# A helical minibinder against a bacterial transcriptional accessory protein

The target was a bacterial transcriptional accessory protein, possibly a single domain of it. Its binding site spanned several strands and adjoining loops, where a hydrophobic patch lay among charged and polar side chains.

Target sequence: MAFPLDPRDKIETFEFDPRVKTPEDLVTGMELPGIVTNITNFGAFVDIGVHQDGLVHISQLAYRFVKDPNEVVKLHQHVRVKVLEVDRRRHRISLTMKF

Starting minibinder, 79 residues: QEIKKFTESELEKMSPDELEDLLIDVYNKVNLARYQNKKVPIIIELSYDGESKSFEIEDPQADIREAIDFIFAIIELLQ

Predicted complex (target, then binder):
Amino acid sequence: MAFPLDPRDKIETFEFDPRVKTPEDLVTGMELPGIVTNITNFGAFVDIGVHQDGLVHISQLAYRFVKDPNEVVKLHQHVRVKVLEVDRRRHRISLTMKF
Amino acid sequence: QEIKKFTESELEKMSPDELEDLLIDVYNKVNLARYQNKKVPIIIELSYDGESKSFEIEDPQADIREAIDFIFAIIELLQ
């Protein structure tokens, strides 16, 4: 049994969407809960419970110009994302927060 | 598993979009190995100013964090 990394510090009730377990379950337009796992200059990586992070590109973080992704999201933040595209050949899941 | 080598010269010729694309691909490969609890078969080697660093992931919990830090250090070096 694996222990979560510190599930008690600030746990709001969070559950991944049970409809999806792998990238093959994803459909463009699905709205899913996720957790921000890494933030870069070009966007935020988000765990959506399919054993592969998706990327919310910086242009997809908000309906405004975002210079620094840390203005919109924080590491470990619970977010809602929508699937834009799944490219299984390149192992890419493109997500948006603009919806 | 295949050894991927990137010279400084090759990275410096990439446009910002190409570099972003490469780093997304590398991040996804490393992170997929973490989810699969596998050794990552990817060796990343960067040569700069006569110095070479390489990285092989053997322990997904310990090694994946180091690989991600290495990837973002490459991004910062090339900025």

All structures here were computed rather than measured, so every effect on binding is a prediction.

Helix 2 of the binder supplied most of the starting interface. At one end, binder E20 met target F42 and H57, while binder D21 and D25 formed salt bridges with target R90 and R92. In the middle, binder I24 and Y27 covered the hydrophobic patch of target F42, F45 and L55. Binder Y27, N31 and Y35 all hydrogen-bonded to target D53.

## Helix 2 and its surroundings

The first candidate combined E to G at position 20 with N to R at position 28, and the modelled interaction became much weaker. Binder E20 had rested against target F42 and hydrogen-bonded to H57, while binder N28 had bonded to the backbone of target H91. No reliable bound arrangement emerged. Glycine removes a side chain and arginine adds bulk and charge, so either could have been responsible. The starting design remained the incumbent, the best design so far and the basis for the next candidate.

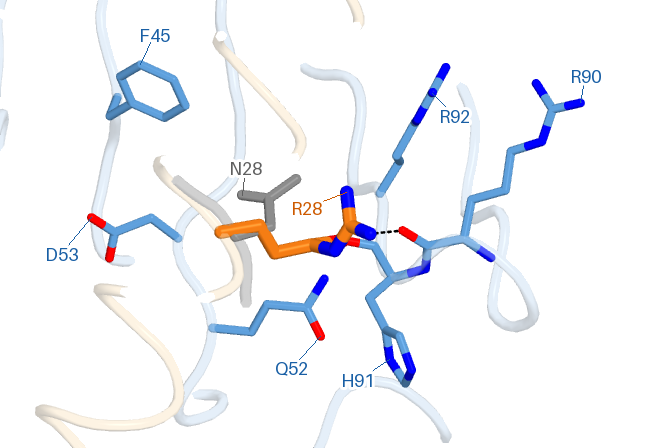
N to R at position 28 near target H91 and R92, with the old side chain gray, the new one orange and target residues blue. Each close-up shows one of several predicted models, with close polar atoms joined by dashes; the discussion ignores those that don't recur across predictions.

Combining L to I at position 32, E to K at position 66 and F to Y at position 72 left the modelled interaction about the same. Binder L32 had only grazed the target, whereas I32 settled against target Q52 and H91. On helix 3, binder Y72 kept the contact with target T40 and added a hydrogen bond to the backbone of N41. Binder I68 also reached target N38, while position 66 stayed uninvolved. The added contacts brought no net benefit, and the replacements were not kept.

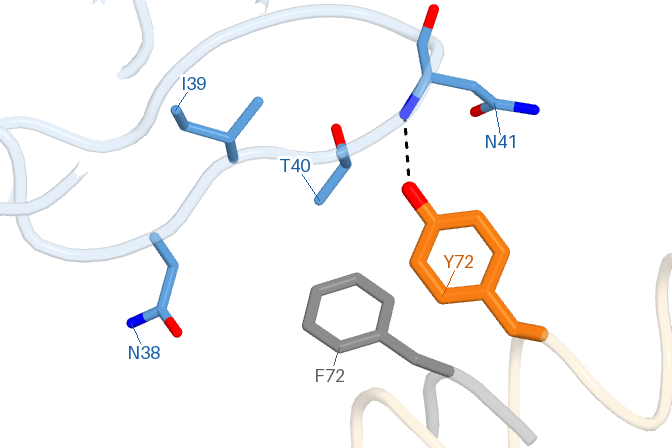
F to Y at position 72 beside target T40 and N41.

With E to Y at position 20, D to Y at position 25 and I to T at position 75, the modelled interaction weakened sharply. The binder could no longer be placed with confidence. Position 75 had made no lasting contact, so suspicion fell on the lost acids: a neutral tyrosine could not reproduce the salt bridges from binder D25 to target R90 and R92.

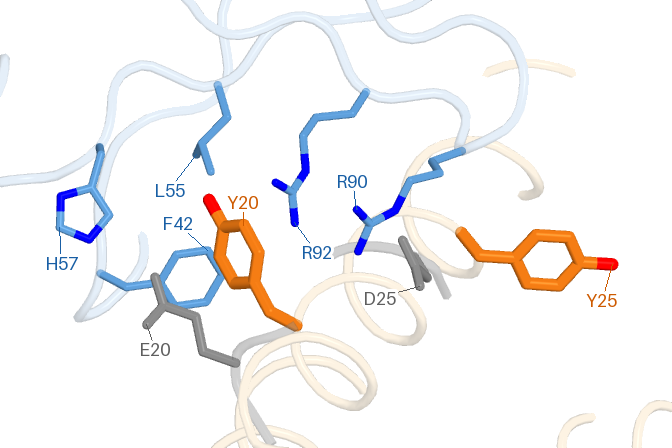
E to Y at position 20 and D to Y at position 25, with target F42, H57, R90 and R92.

On its own, D to E at position 25 made the modelled interaction weaker. Glutamate retained the charge that had paired with the target's arginines, yet the binding geometry became uncertain. Its extra methylene probably put the carboxylate out of position, suggesting that length mattered as well as charge.

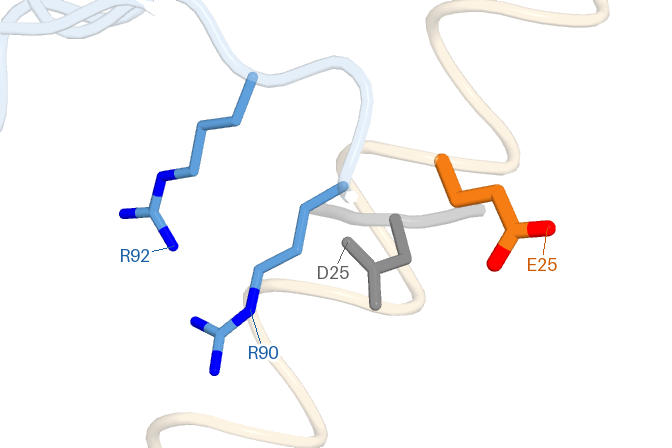
D to E at position 25 beside target R90 and R92.

The next candidate carried Y to N at both positions 27 and 35, and its modelled interaction was far weaker. Binder Y27 had lain against target N38, F45 and D53, and binder Y35 against target H51 and Q52. Both had hydrogen-bonded to target D53, and Y35 also to target D47. No dependable complex was predicted. Asparagine can donate hydrogen bonds, but it presumably lacked the reach and broad surface of these rings.

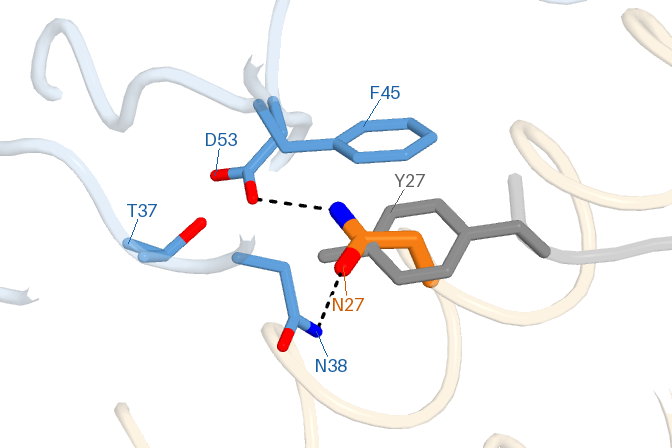
Y to N at position 27 among target T37, N38, F45 and D53.

A single replacement, N to V at position 31, weakened the modelled interaction. The binder's amide had hydrogen-bonded to target D53, which a valine side chain cannot do. The new placement was uncertain, but putting a nonpolar group beside that carboxylate was a plausible cost.

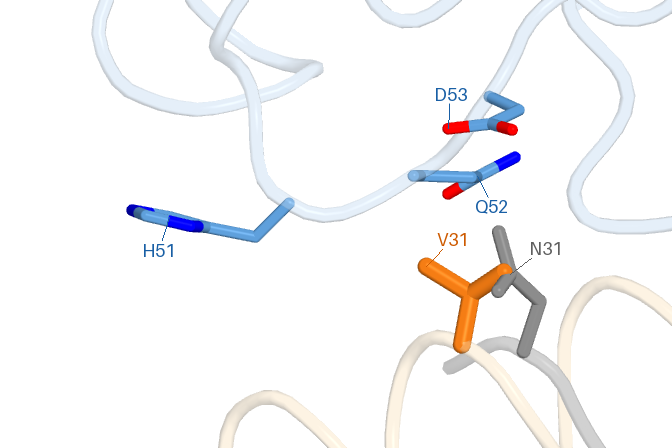
N to V at position 31 near target H51, Q52 and D53.

Pairing E to V at position 20 with N to H at position 28 gave a much weaker modelled interaction. This again altered the binder's hydrogen-bonding partners for target H57 and the backbone of H91. With no trustworthy structure of the complex, the two effects could not be separated.

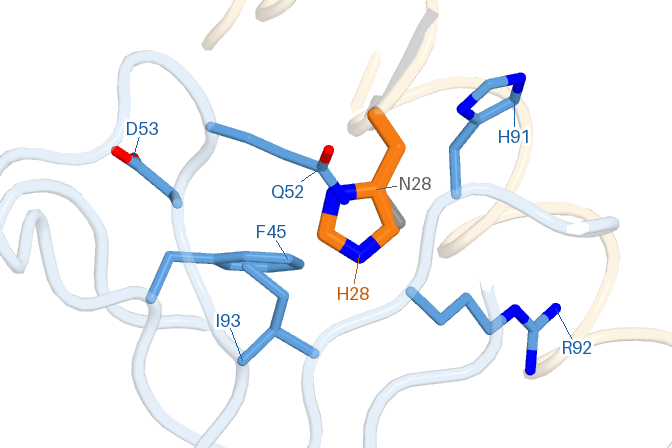
N to H at position 28 near target Q52, D53, H91 and R92.

When E to L at position 20 was tried alone, the modelled interaction also became far weaker, and the binder had no well-defined placement. Leucine might have suited the ring of target F42, but its side chain could not hydrogen-bond to target H57. The glutamate's polar end therefore seemed important, which fitted the earlier candidates carrying glycine, tyrosine or valine there.

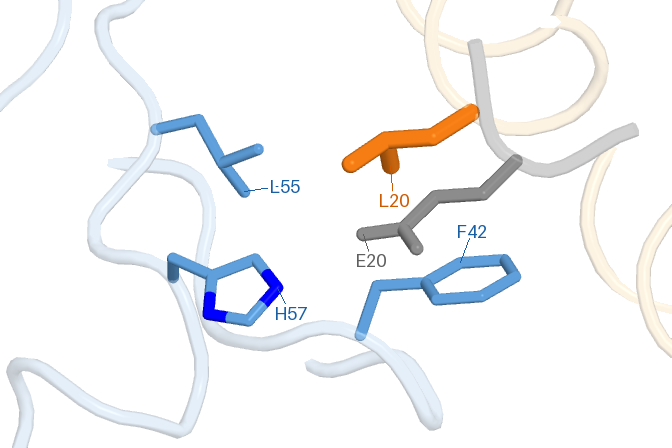
E to L at position 20 beside target F42, L55 and H57.

Together, I to Y at position 24, D to E at position 25 and F to Y at position 72 weakened the modelled interaction. Binder I24 had nestled among target F42, L55 and R92, where tyrosine may have been too large. However, the new contacts could not be assigned, and glutamate at position 25 had already been unfavorable alone, so crowding remained a guess.

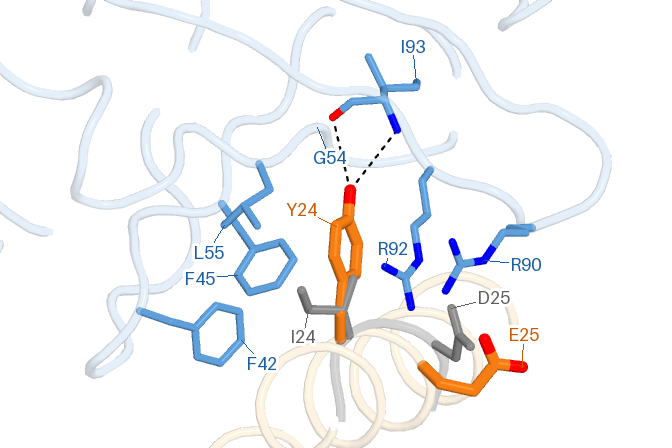
I to Y at position 24 and D to E at position 25, with target F42, L55, R90 and R92.

## Helix 3 and the far end of helix 2

With Q to G at position 61, the modelled interaction grew stronger. The glutamine on helix 3 had made no persistent contact, but the glycine's backbone hydrogen-bonded to target N38. Binder I68 gained contact with target F42, while binder F72 left target T40. Removing the side chain apparently let the helix settle differently against the target. This candidate became the incumbent.

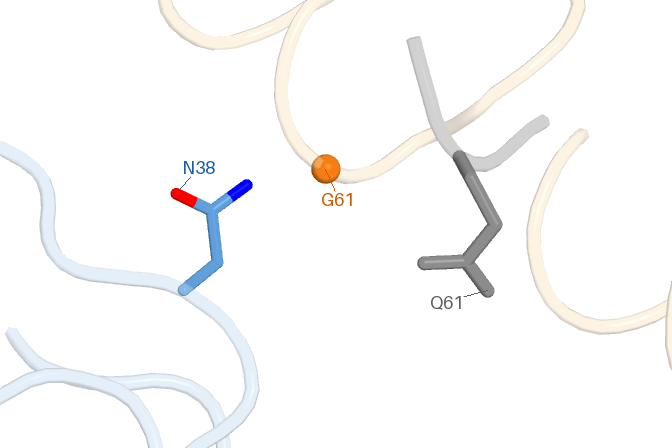
Q to G at position 61 near target N38, with the old binder superimposed on the new pose.

Introducing N to K at position 31 and E to K at position 76 greatly weakened the modelled interaction. In the incumbent, binder N31 had fitted against target D53 and bonded to both its backbone and side chain, whereas binder E76 had no steady partner. No convincing complex remained. Although lysine complements aspartate in charge, it probably could not reproduce the short amide's bonding pattern, a limitation shared with valine.

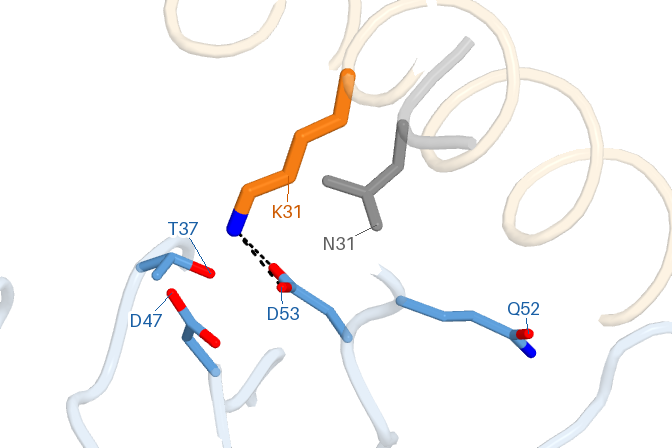
N to K at position 31 near target D47, Q52 and D53.

The combination of L to I at position 32, R to N at position 65 and I to K at position 74 strengthened the modelled interaction. Binder I32 touched target Q52 as well as H91. Binder N65 preserved the arginine's hydrogen bond to target N38 and added one to the backbone of I39, a task well suited to an amide. Position 74 stayed out of contact, and binder G61 lost its bond to target N38. No replacement could be credited individually, and all three entered the incumbent.

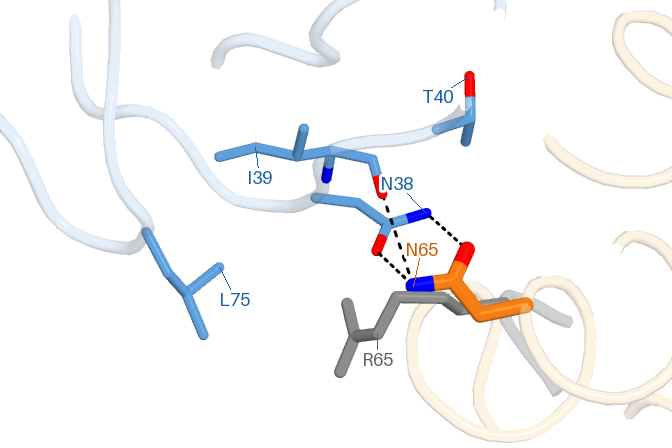
R to N at position 65 beside target N38, I39 and T40.

A candidate with N to Q at position 28, N to Y at position 65 and F to Y at position 72 had a much weaker modelled interaction. Binder Q28 bonded to the backbone of target D53 instead of H91. On helix 3, Y65 lost the bonds to target N38 and I39, Y72 no longer held against target N41, and I68 left target T40 and F42. The bulky ring at position 65 may have pushed that helix away, though it was not tested alone.

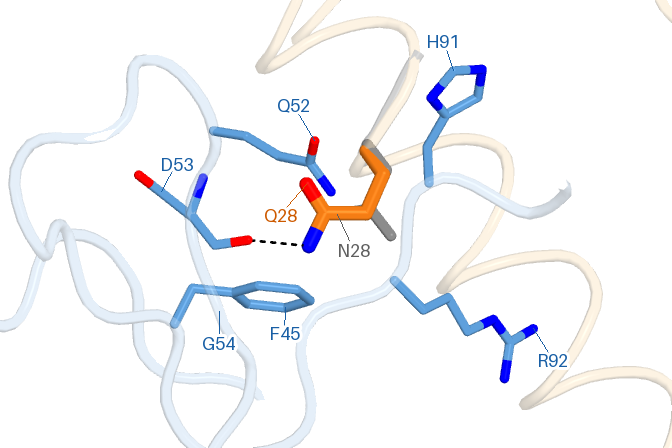
N to Q at position 28 near target D53 and H91.

After I to S at position 32 and Y to R at position 35, the modelled interaction was weaker. The small serine gave up contact with target Q52 and H91. Binder R35 formed salt bridges with target D47 and D53, but binder N31 lost its packing and backbone bond to target D53. The new charge pairs, and some added packing by binder D21 and I24, apparently did not repay the lost fit.

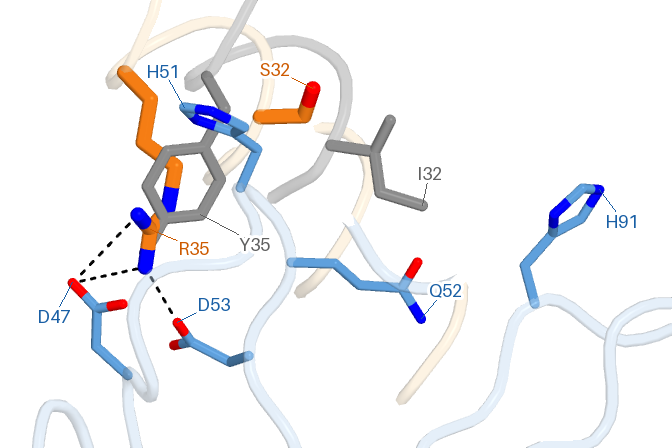
I to S at position 32 and Y to R at position 35, with target D47, Q52, D53 and H91.

## Both helices around target F42

Tried by itself, F to Y at position 72 made the modelled interaction stronger and was carried forward. Both rings lay against target N41, so the contacts did not explain the gain, although a hydroxyl may have suited this polar edge. The same replacement had appeared in unchanged and weaker candidates, where its companions or the different background could have hidden its value.

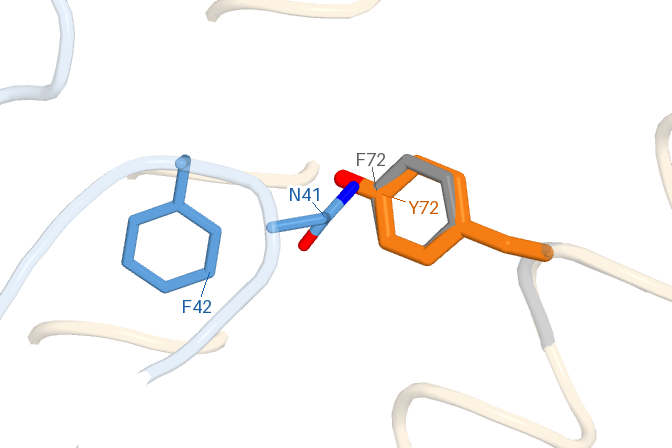
F to Y at position 72 beside target N41 and F42.

Next came L to H at position 23, D to E at position 25 and G to F at position 61, which left the modelled interaction far weaker. Binder H23 touched target T40 as well as F42, and binder F61 leaned on target N38. However, binder E25 lost the salt bridges and only brushed target R92. Binder N65 lost its bonds to target N38 and I39, and binder I68 left target T40. Both the longer acid and the bulk at position 61 were plausible causes.

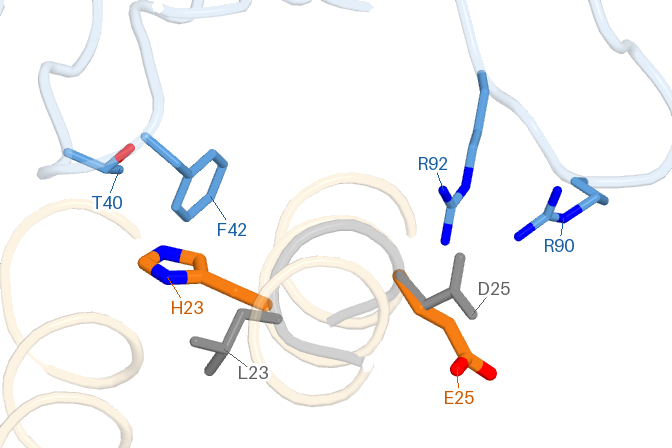
L to H at position 23 and D to E at position 25, with target T40, F42, R90 and R92.

Joining L to F at position 23 with N to T at position 28 produced a stronger modelled interaction and a new incumbent. Binder F23 stayed against target F42, now pairing aromatic rings. Binder T28 exchanged the hydrogen bond to the backbone of target H91 for close contact with Q52 and H91. Better packing at either position may have outweighed losing that bond and the salt bridge from binder D25 to target R90.

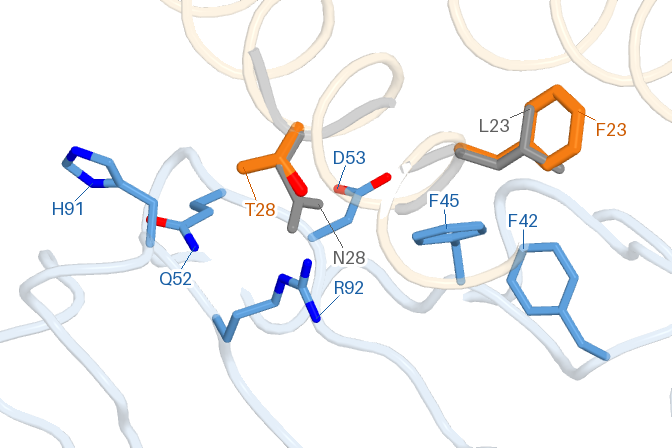
L to F at position 23 and N to T at position 28, with target F42, Q52 and H91.

The lone replacement G to T at position 61 weakened the modelled interaction greatly. Threonine found no stable partner, binder N65 lost its bonds to target N38 and I39, and binder I68 separated from target T40. Wider packing by binder F23 and a restored salt bridge to target R90 did not compensate. The same helix 3 losses had accompanied phenylalanine here, suggesting that a side chain at position 61 hindered the helix's approach.

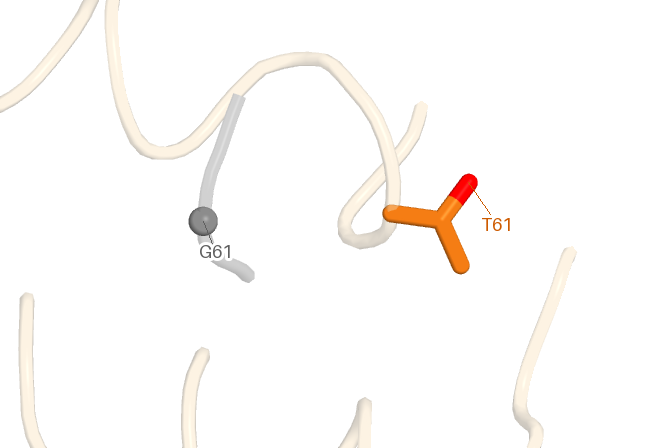
G to T at position 61, with the old binder superimposed on the new pose.

Changing I to E at position 68 gave a weaker modelled interaction. The isoleucine had covered target T40 and F42, whereas glutamate hydrogen-bonded to target N41. Binder T28 also lost touch with target Q52. A polar bond seemed a poor exchange for nonpolar packing here, and the incumbent stood.

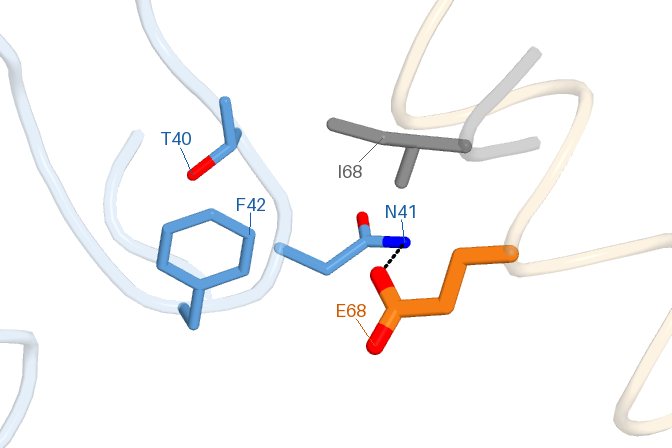
I to E at position 68 beside target T40, N41 and F42.

## The interface as a whole

The best design carried F23, T28, I32, G61, N65, Y72 and K74 in place of the starting residues, and its modelled interaction was far stronger than that of the starting design, with a confidently predicted interface.

Final sequence: QEIKKFTESELEKMSPDELEDLFIDVYTKVNIARYQNKKVPIIIELSYDGESKSFEIEDPGADINEAIDFIYAKIELLQ

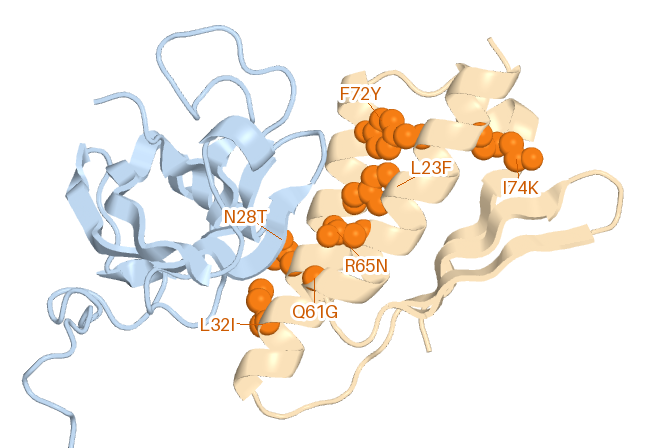
The final complex, with the target pale blue, the binder pale orange and side chains that differ from the start as orange spheres.

The predictions favored a helix 2 with an acidic end, a hydrophobic middle and neutral hydrogen-bond donors beyond it. Binder E20 served target H57, and binder D21 and D25 met the target's arginines. Binder F23, I24 and Y27 covered the patch around target F42 and F45, while binder Y27, N31 and Y35 surrounded target D53. Compact, branched T28 and I32 on the binder fitted against target Q52 and H91, though neither was tested alone.

On helix 3, the predictions favored glycine at position 61, a short amide at 65 facing target N38 and I39, a nonpolar side chain at 68 over target T40 and F42, and tyrosine at 72 beside target N41. They disfavored removing the acid at binder position 20, lengthening it at 25, giving up the tyrosines at 27 and 35 or the amide at 31, adding bulk at 61, and placing an acid at 68.